Nanobody variants against an HMA domain-containing protein

The surface covered by the binder was one face of a beta sheet, with its adjoining loops, on an HMA domain-containing protein. It offered valines and other small side chains alongside several lysines, an arginine and a few acidic residues. All structures and binding effects described here were inferred by computation, and none was measured.

Target sequence: MALFGSKKAITLSVEGMTCEHCEMKVRNALSGVNGVKKVVKVDRGGGVAVVSTNAKSEVTADALVQAVSDAGYTAKA

Starting nanobody (VHH) sequence: EVQLVESGGGLVQPGRSLTLSCAASGSISSDYLVGWYRQAPGKQRELVAAIVFEDIVYADSVKGRFTISRDNAKNSIYLQMNSLRPEDTALYYCAREDIGGSSKEYWGQGTQVTVSS

Predicted complex (target, then binder):
Amino acid sequence: MALFGSKKAITLSVEGMTCEHCEMKVRNALSGVNGVKKVVKVDRGGGVAVVSTNAKSEVTADALVQAVSDAGYTAKA
Amino acid sequence: EVQLVESGGGLVQPGRSLTLSCAASGSISSDYLVGWYRQAPGKQRELVAAIVFEDIVYADSVKGRFTISRDNAKNSIYLQMNSLRPEDTALYYCAREDIGGSSKEYWGQGTQVTVSS
């Protein structure tokens, strides 16, 4: 067993993404949060974003929600 | 290289149910985002449901009606679609994406679901 090697993912609902540019802005906002390993998915049709985090990361859903909010969109964990 | 093959689509009346299946030639386990997407004529492809680790996420439009599941022994994922509506009409794809450093995505060819009276 990889005792602490599993990656964690955090999923968000994201409203207000109406175009490809909106997805890019949300993707950039999420990628800028310390501890985010990869922005795995930003899907405006489904209103979903998924990020992966490092196993030792202290990144929280609240930090991700705030980053999306700062970019002009509404998110929930 | 991973291959994904969807099946189970068809023409159904509103209110009925369908189960979609996706057989994968490669791993669909915990280090991947695996999920169902759909594309209706004239619209952008959109995520419907996905599994990542132990989390499941649904598009708001399908919550409570659709259920995604994974069978690791058969290397397959499924989408149970209940209470189908005409707006669910679309070509449905399954896909696998690496959640680590790789950007590789694998997509099936799709299975058509048509909901019409």

Residues were numbered sequentially along each chain, without an antibody numbering scheme. Each step made one mutation in the baseline, meaning the best design up to that point.

Step 1 was p.Phe53Glu in the binder's CDR2 loop, where the phenylalanine lay against target Lys7, Lys8 and Ala9. The predicted outcome for engagement of the target was a large loss, and Phe53 stayed. The variant could not be placed reliably on the target. A carboxylate might seem suited to two lysines, but their long hydrocarbon stems probably favored a broad nonpolar partner.

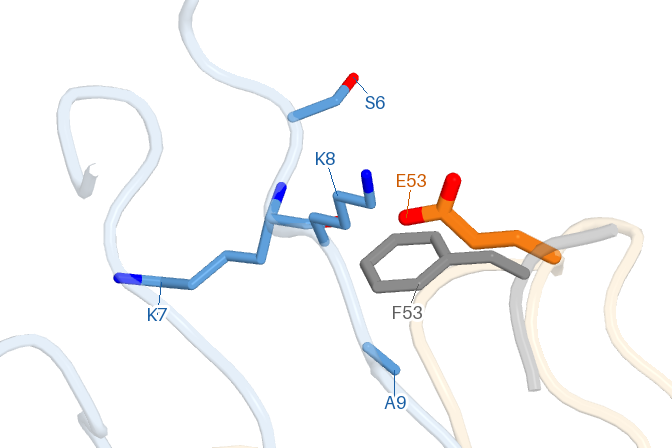
Close-up of p.Phe53Glu laid onto the earlier pose, with the old side chain gray, the new one orange, and target Ser6, Lys7, Lys8 and Ala9 blue. Here and below, any dashes link polar atoms that lie close in one sampled model; the text follows the consensus of the predictions, so the two can differ.

Step 2 was p.Asp55Glu, at a CDR2 aspartate that only grazed target Ala9. After the mutation, the binder was predicted to hold the target more tightly, and it became the baseline. Glu55 rested against Ala9, plausibly because its extra methylene gave it more reach. Elsewhere, binder Gln44 gained a hydrogen bond to target Arg44, while binder Tyr37 lost its packing against target Lys41.

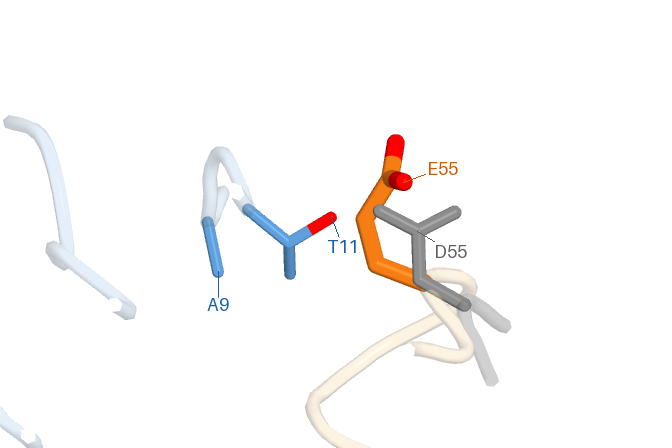
The p.Asp55Glu site with target Ala9 and Thr11.

Step 3, p.Glu55Ser, replaced that glutamate resting on target Ala9. With this mutation, computed binding went up, and Ser55 was carried forward. The serine formed a hydrogen bond to the backbone of Ala9. A short hydroxyl side chain may have suited this strand better than a flexible, charged one that is costly to strip of water.

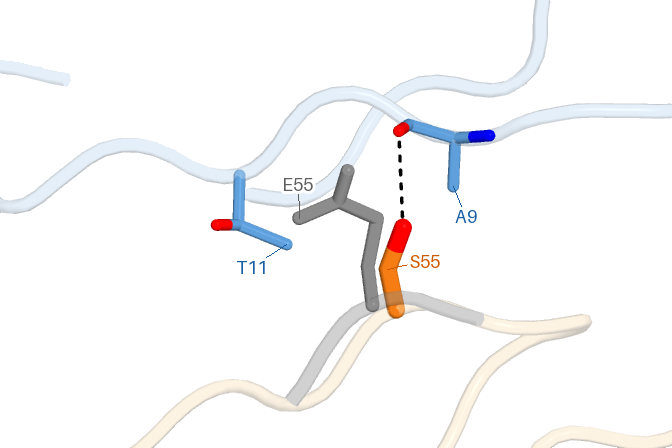
The p.Glu55Ser site with target Ala9 and Thr11.

Step 4 was p.Val52Tyr, at a CDR2 valine seated against target Ala9 and Val50. When it was introduced into the baseline, modelled binding was greatly weakened, so Val52 remained. The binder adopted a different pose, with Tyr52 against target Met24, Arg27 and Asn28. The ring was probably too large for the space the valine had filled.

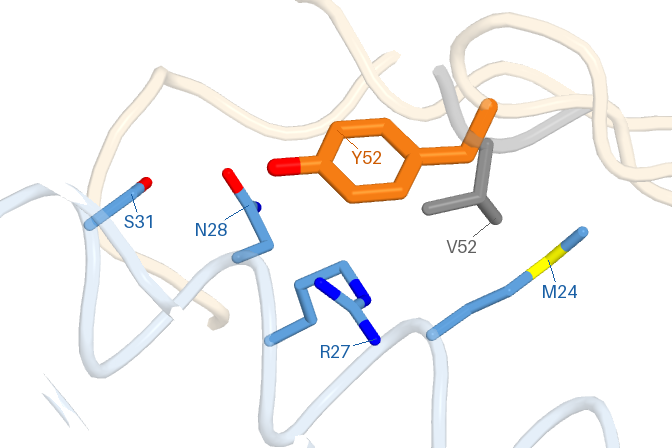
The p.Val52Tyr site, with the old binder laid onto the new pose, near target Met24, Arg27, Asn28 and Ser31.

Step 5 was p.Asp31Arg in CDR1, where the aspartate formed a salt bridge with target Lys7. The mutant was predicted to underperform the baseline by a wide margin and was set aside. No dependable pose emerged. Reversing the charge likely turned an attraction to Lys7 into a repulsion.

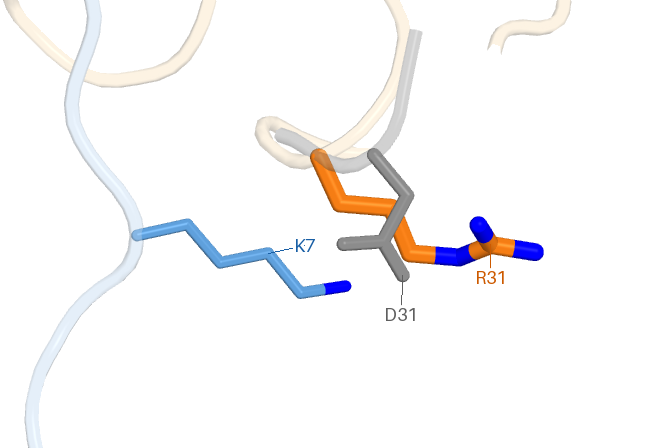
An overlay of p.Asp31Arg on the earlier pose, beside target Lys7.

Step 6 was p.Ile99Gln in CDR3. The isoleucine leaned on target Val40 and made a backbone hydrogen bond to target Lys38. The computed result was a large loss of engagement, and Ile99 was kept. The variant's position on the target was uncertain. Glutamine has the same backbone groups, so the likelier cause was a polar amide replacing hydrocarbon beside Val40.

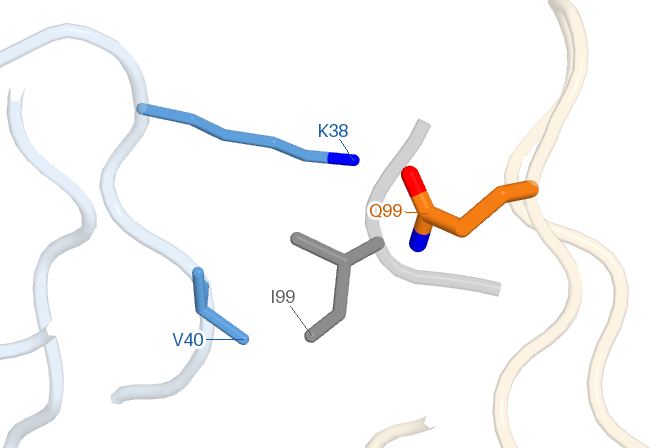
An overlay of p.Ile99Gln on the earlier pose, beside target Lys38 and Val40.

Step 7 was p.Leu33Ser, at a CDR1 leucine lying against target Lys41. After this change, the binder was expected to hold on far more loosely than the baseline, which stood. The model settled on no trustworthy arrangement. Serine was presumably too short and polar to replace the leucine's packing.

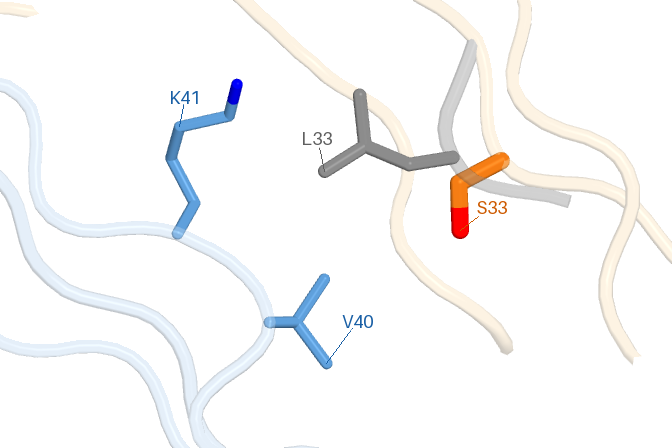
An overlay of p.Leu33Ser on the earlier pose, beside target Val40 and Lys41.

Step 8 was p.Glu97Trp, at the CDR3 glutamate that formed a salt bridge with target Lys41. With tryptophan there, predicted binding went down sharply, and Glu97 was retained. The complex could not be modelled with confidence. Loss of the charge pair, the bulk of the indole ring, or both could have been responsible.

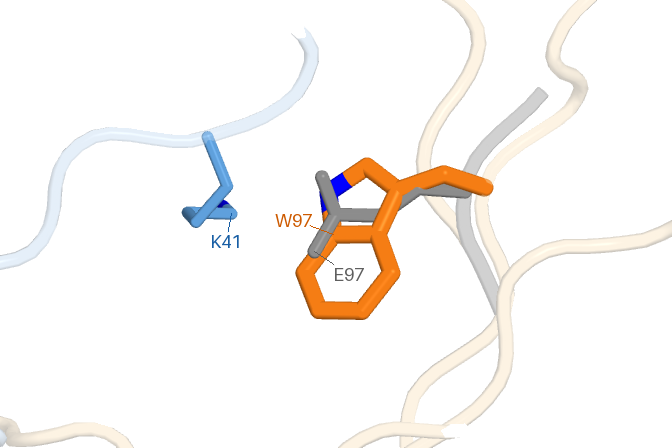
An overlay of p.Glu97Trp on the earlier pose, beside target Lys41.

Step 9, p.Ile99Asp, returned to the isoleucine that contacted target Val40 and shared a backbone hydrogen bond with target Lys38. When aspartate was introduced, computed binding was severely weakened, and the baseline stood. There was again no reliable pose. Together with the glutamine result, this suggested that Val40 needed a nonpolar neighbor, even with lysines nearby to attract an acid.

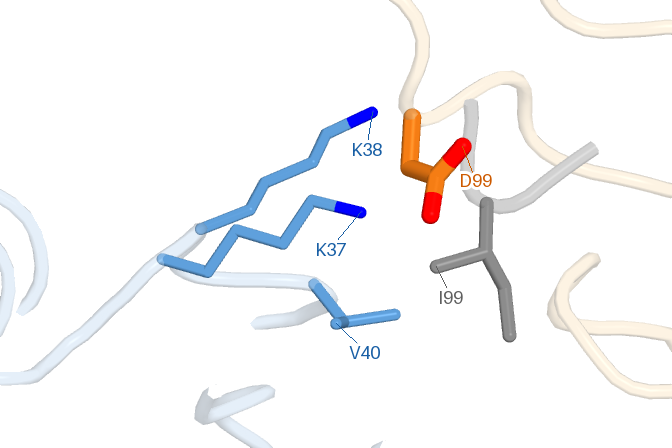
The p.Ile99Asp site with target Lys37, Lys38 and Val40.

Step 10 was p.Leu33Val, at the leucine resting on target Lys41. In the prediction, this binder fell far short of the baseline and was dropped. Val33 only brushed target Val40. Binder Ser55 lost its hydrogen bond to target Ala9, binder Ile99 lost its packing with Val40, and binder Asp60 no longer sat near the like-charged target Glu15. Since both valine and serine fared badly, position 33 seemed to need reach as well as nonpolar character.

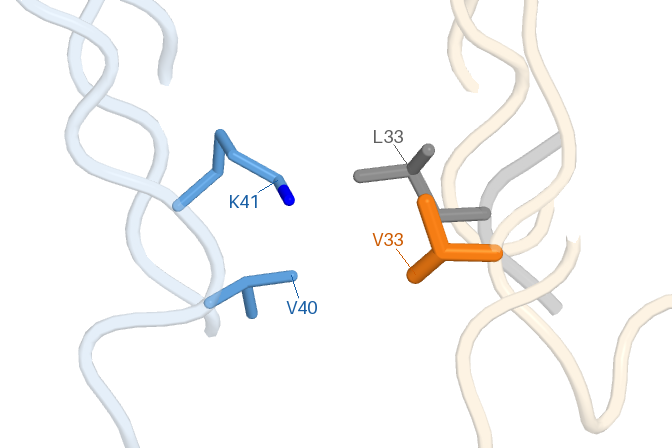
The p.Leu33Val site with target Val40 and Lys41.

Step 11 was p.Asp98Ser, at a CDR3 aspartate in marginal contact with target Lys38. The predicted outcome for engagement was a loss, so Asp98 stayed. Ser98 touched Lys38 just as lightly, and the contacts did not explain the difference. Weaker long-range attraction to this lysine-rich surface was one possibility.

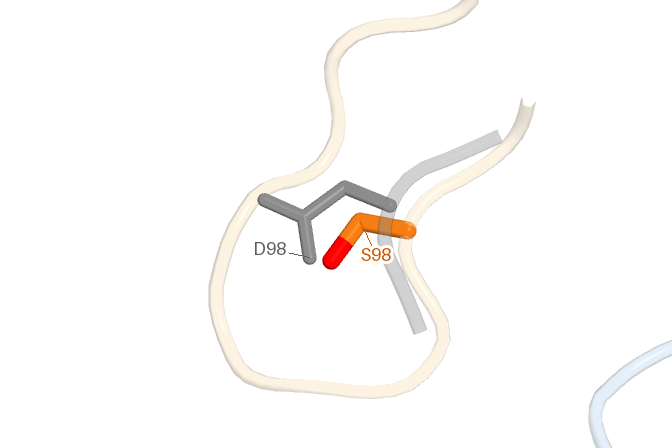
The p.Asp98Ser site, with no target residue close enough to be drawn.

Step 12 was p.Gly100Ser, at a CDR3 glycine with a backbone hydrogen bond to target Lys38. Afterward, the modelled binder held on about as tightly as the baseline, which kept Gly100. Ser100 lacked that bond and grazed target Lys7, while binder Ile99 also lost its backbone bond to Lys38. These bonds therefore appeared dispensable in this variant.

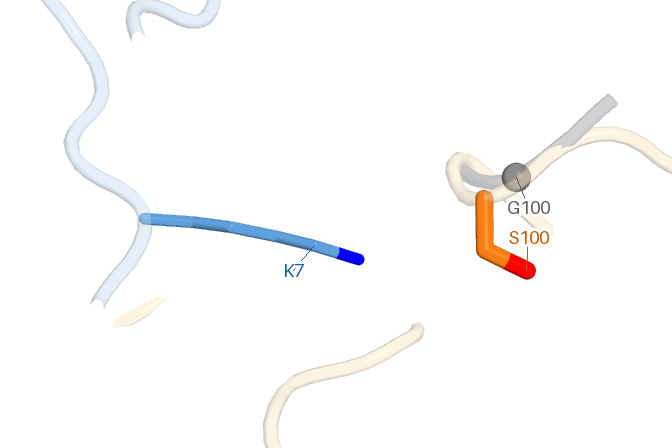
The p.Gly100Ser site with target Lys7.

Step 13 was p.Ala59Trp, at a CDR2 alanine sitting against target Gly46. With this mutation, expected binding fell steeply, and Ala59 remained. No convincing placement was found. A methyl group can approach a glycine-rich loop closely, whereas an indole probably could not fit.

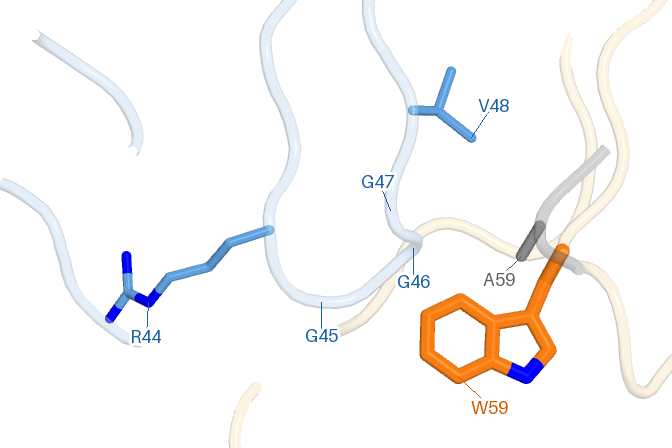
The p.Ala59Trp site with target Arg44, Gly45, Gly46, Gly47 and Val48.

Step 14 was p.Phe53Tyr, at the ring spanning target Lys7, Lys8 and Ala9. When it was introduced, predicted binding was essentially unchanged, and the baseline kept Phe53. Tyr53 still lay against both lysines, though no longer against Ala9. The ring apparently did the useful work, with no net benefit from the hydroxyl.

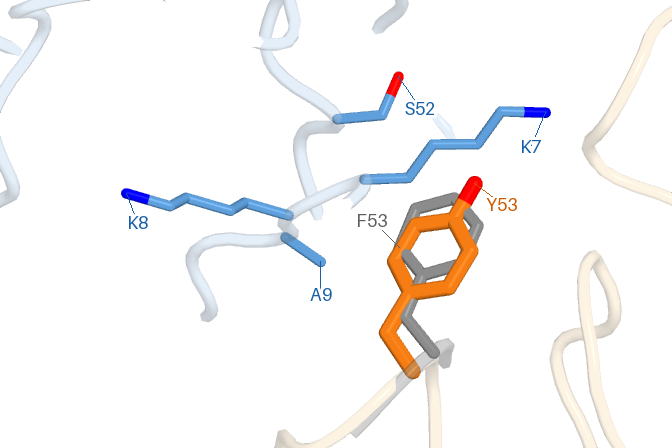
The p.Phe53Tyr site with target Lys7, Lys8, Ala9 and Ser52.

Step 15, p.Phe53Leu, replaced the same phenylalanine over target Lys7, Lys8 and Ala9. The mutant was computed to underperform the baseline and was not kept. Leu53 touched the same residues, but binder Ser55 and Ile99 lost their hydrogen bonds to target Ala9 and Lys38, respectively. Binder Leu33 shifted from target Lys41 to Val40 and Val50, and binder Tyr37 gained packing against Lys41. Leucine seemed only a partial substitute for a flat ring.

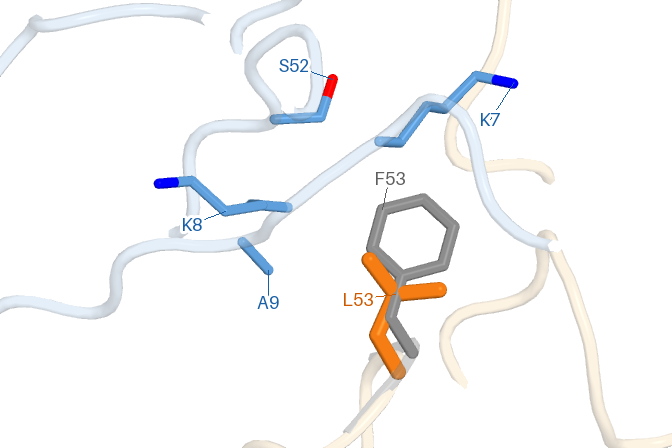
The p.Phe53Leu site with target Lys7, Lys8, Ala9 and Ser52.

Step 16 was p.Phe53Arg, again at the ring covering target Lys7, Lys8 and Ala9. The modelled outcome was a large loss of engagement, leaving Phe53 in place. The pose was unresolved. Repulsion from the lysines may have contributed, but glutamate had also fared badly, which pointed to the missing nonpolar ring as a shared cause.

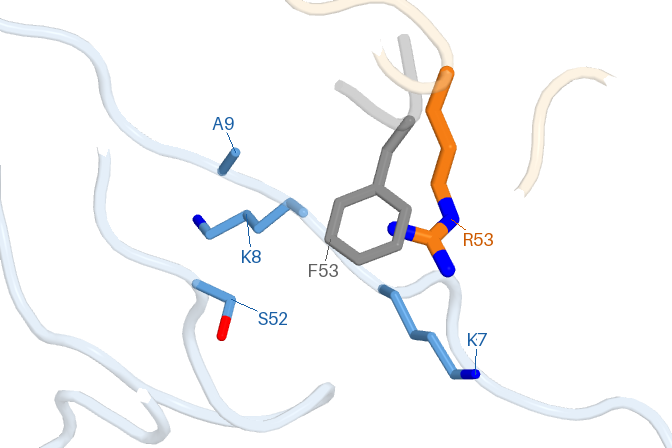
An overlay of p.Phe53Arg on the earlier pose, beside target Lys7, Lys8, Ala9 and Ser52.

Step 17 was p.Ser30Gly, at a CDR1 serine with no consistent target contact. After the mutation, the binder was predicted to hold on more tightly, and it became the baseline. Gly30 had no persistent contact either. However, binder Asp31, Leu33 and Ser55 gained packing against target Lys7, Val40 and Ala9, respectively, while binder Gly100 lost its backbone bond to target Lys38. Glycine's greater backbone freedom may have let the loop settle closer to the target.

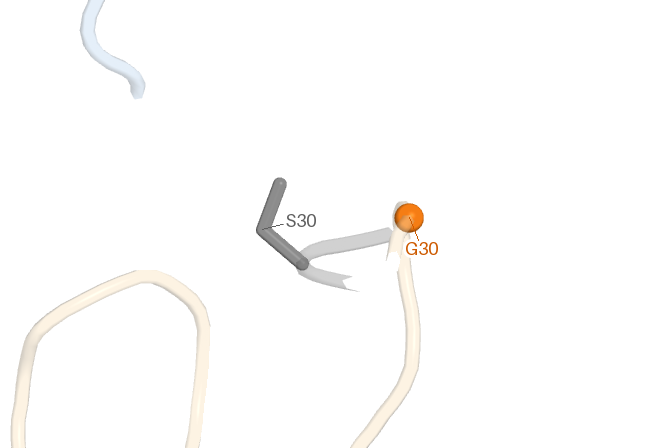
The p.Ser30Gly site, with the old binder laid onto the new pose and no target residue close enough to be drawn.

The best design overall came from step 17 and differed from the start by p.Ser30Gly and p.Asp55Ser, the latter reached by way of glutamate. It ranked far above the start in predicted binding, and its interface was modelled with confidence.

Final nanobody sequence: EVQLVESGGGLVQPGRSLTLSCAASGSISGDYLVGWYRQAPGKQRELVAAIVFESIVYADSVKGRFTISRDNAKNSIYLQMNSLRPEDTALYYCAREDIGGSSKEYWGQGTQVTVSS

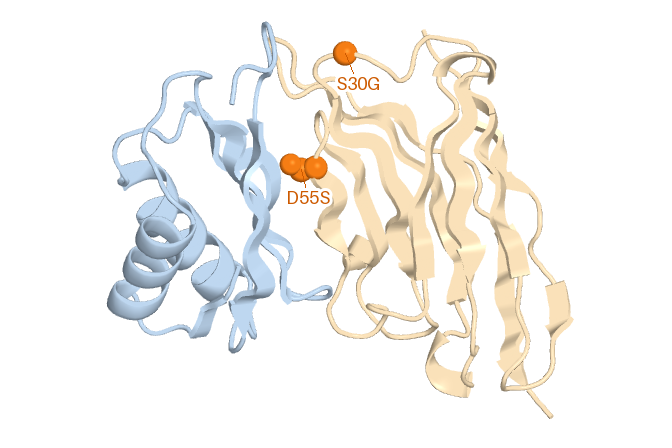
The whole final complex, with the target pale blue, the binder pale orange and the side chains that differ from the start as orange spheres.

The predictions favored a binder that covered the sheet with closely sized nonpolar side chains: Leu33 on target Val40 and Lys41, Val52 on target Ala9 and Val50, Ile99 on target Val40, and a small Ala59 on target Gly46. Binder position 53 did best with phenylalanine or tyrosine against target Lys7 and Lys8. Acidic residues were favored at binder positions 31 and 97, paired with target Lys7 and Lys41, and for less clear reasons at 98. Serine was preferred at 55, where it bonded to the target backbone, and glycine at 30, probably through an indirect effect. Binder Val57 and the framework residues Tyr37, Gln44, Glu46 and Leu47 also made contacts, but were never varied.

The predictions argued against large rings at binder positions 52 and 59, shorter side chains at 33, polar ones at 99, either charge at 53, and giving up either salt bridge. Despite its many lysines, the modelled target favored acids only at particular positions, and never as a replacement for the nonpolar packing at 53 or 99.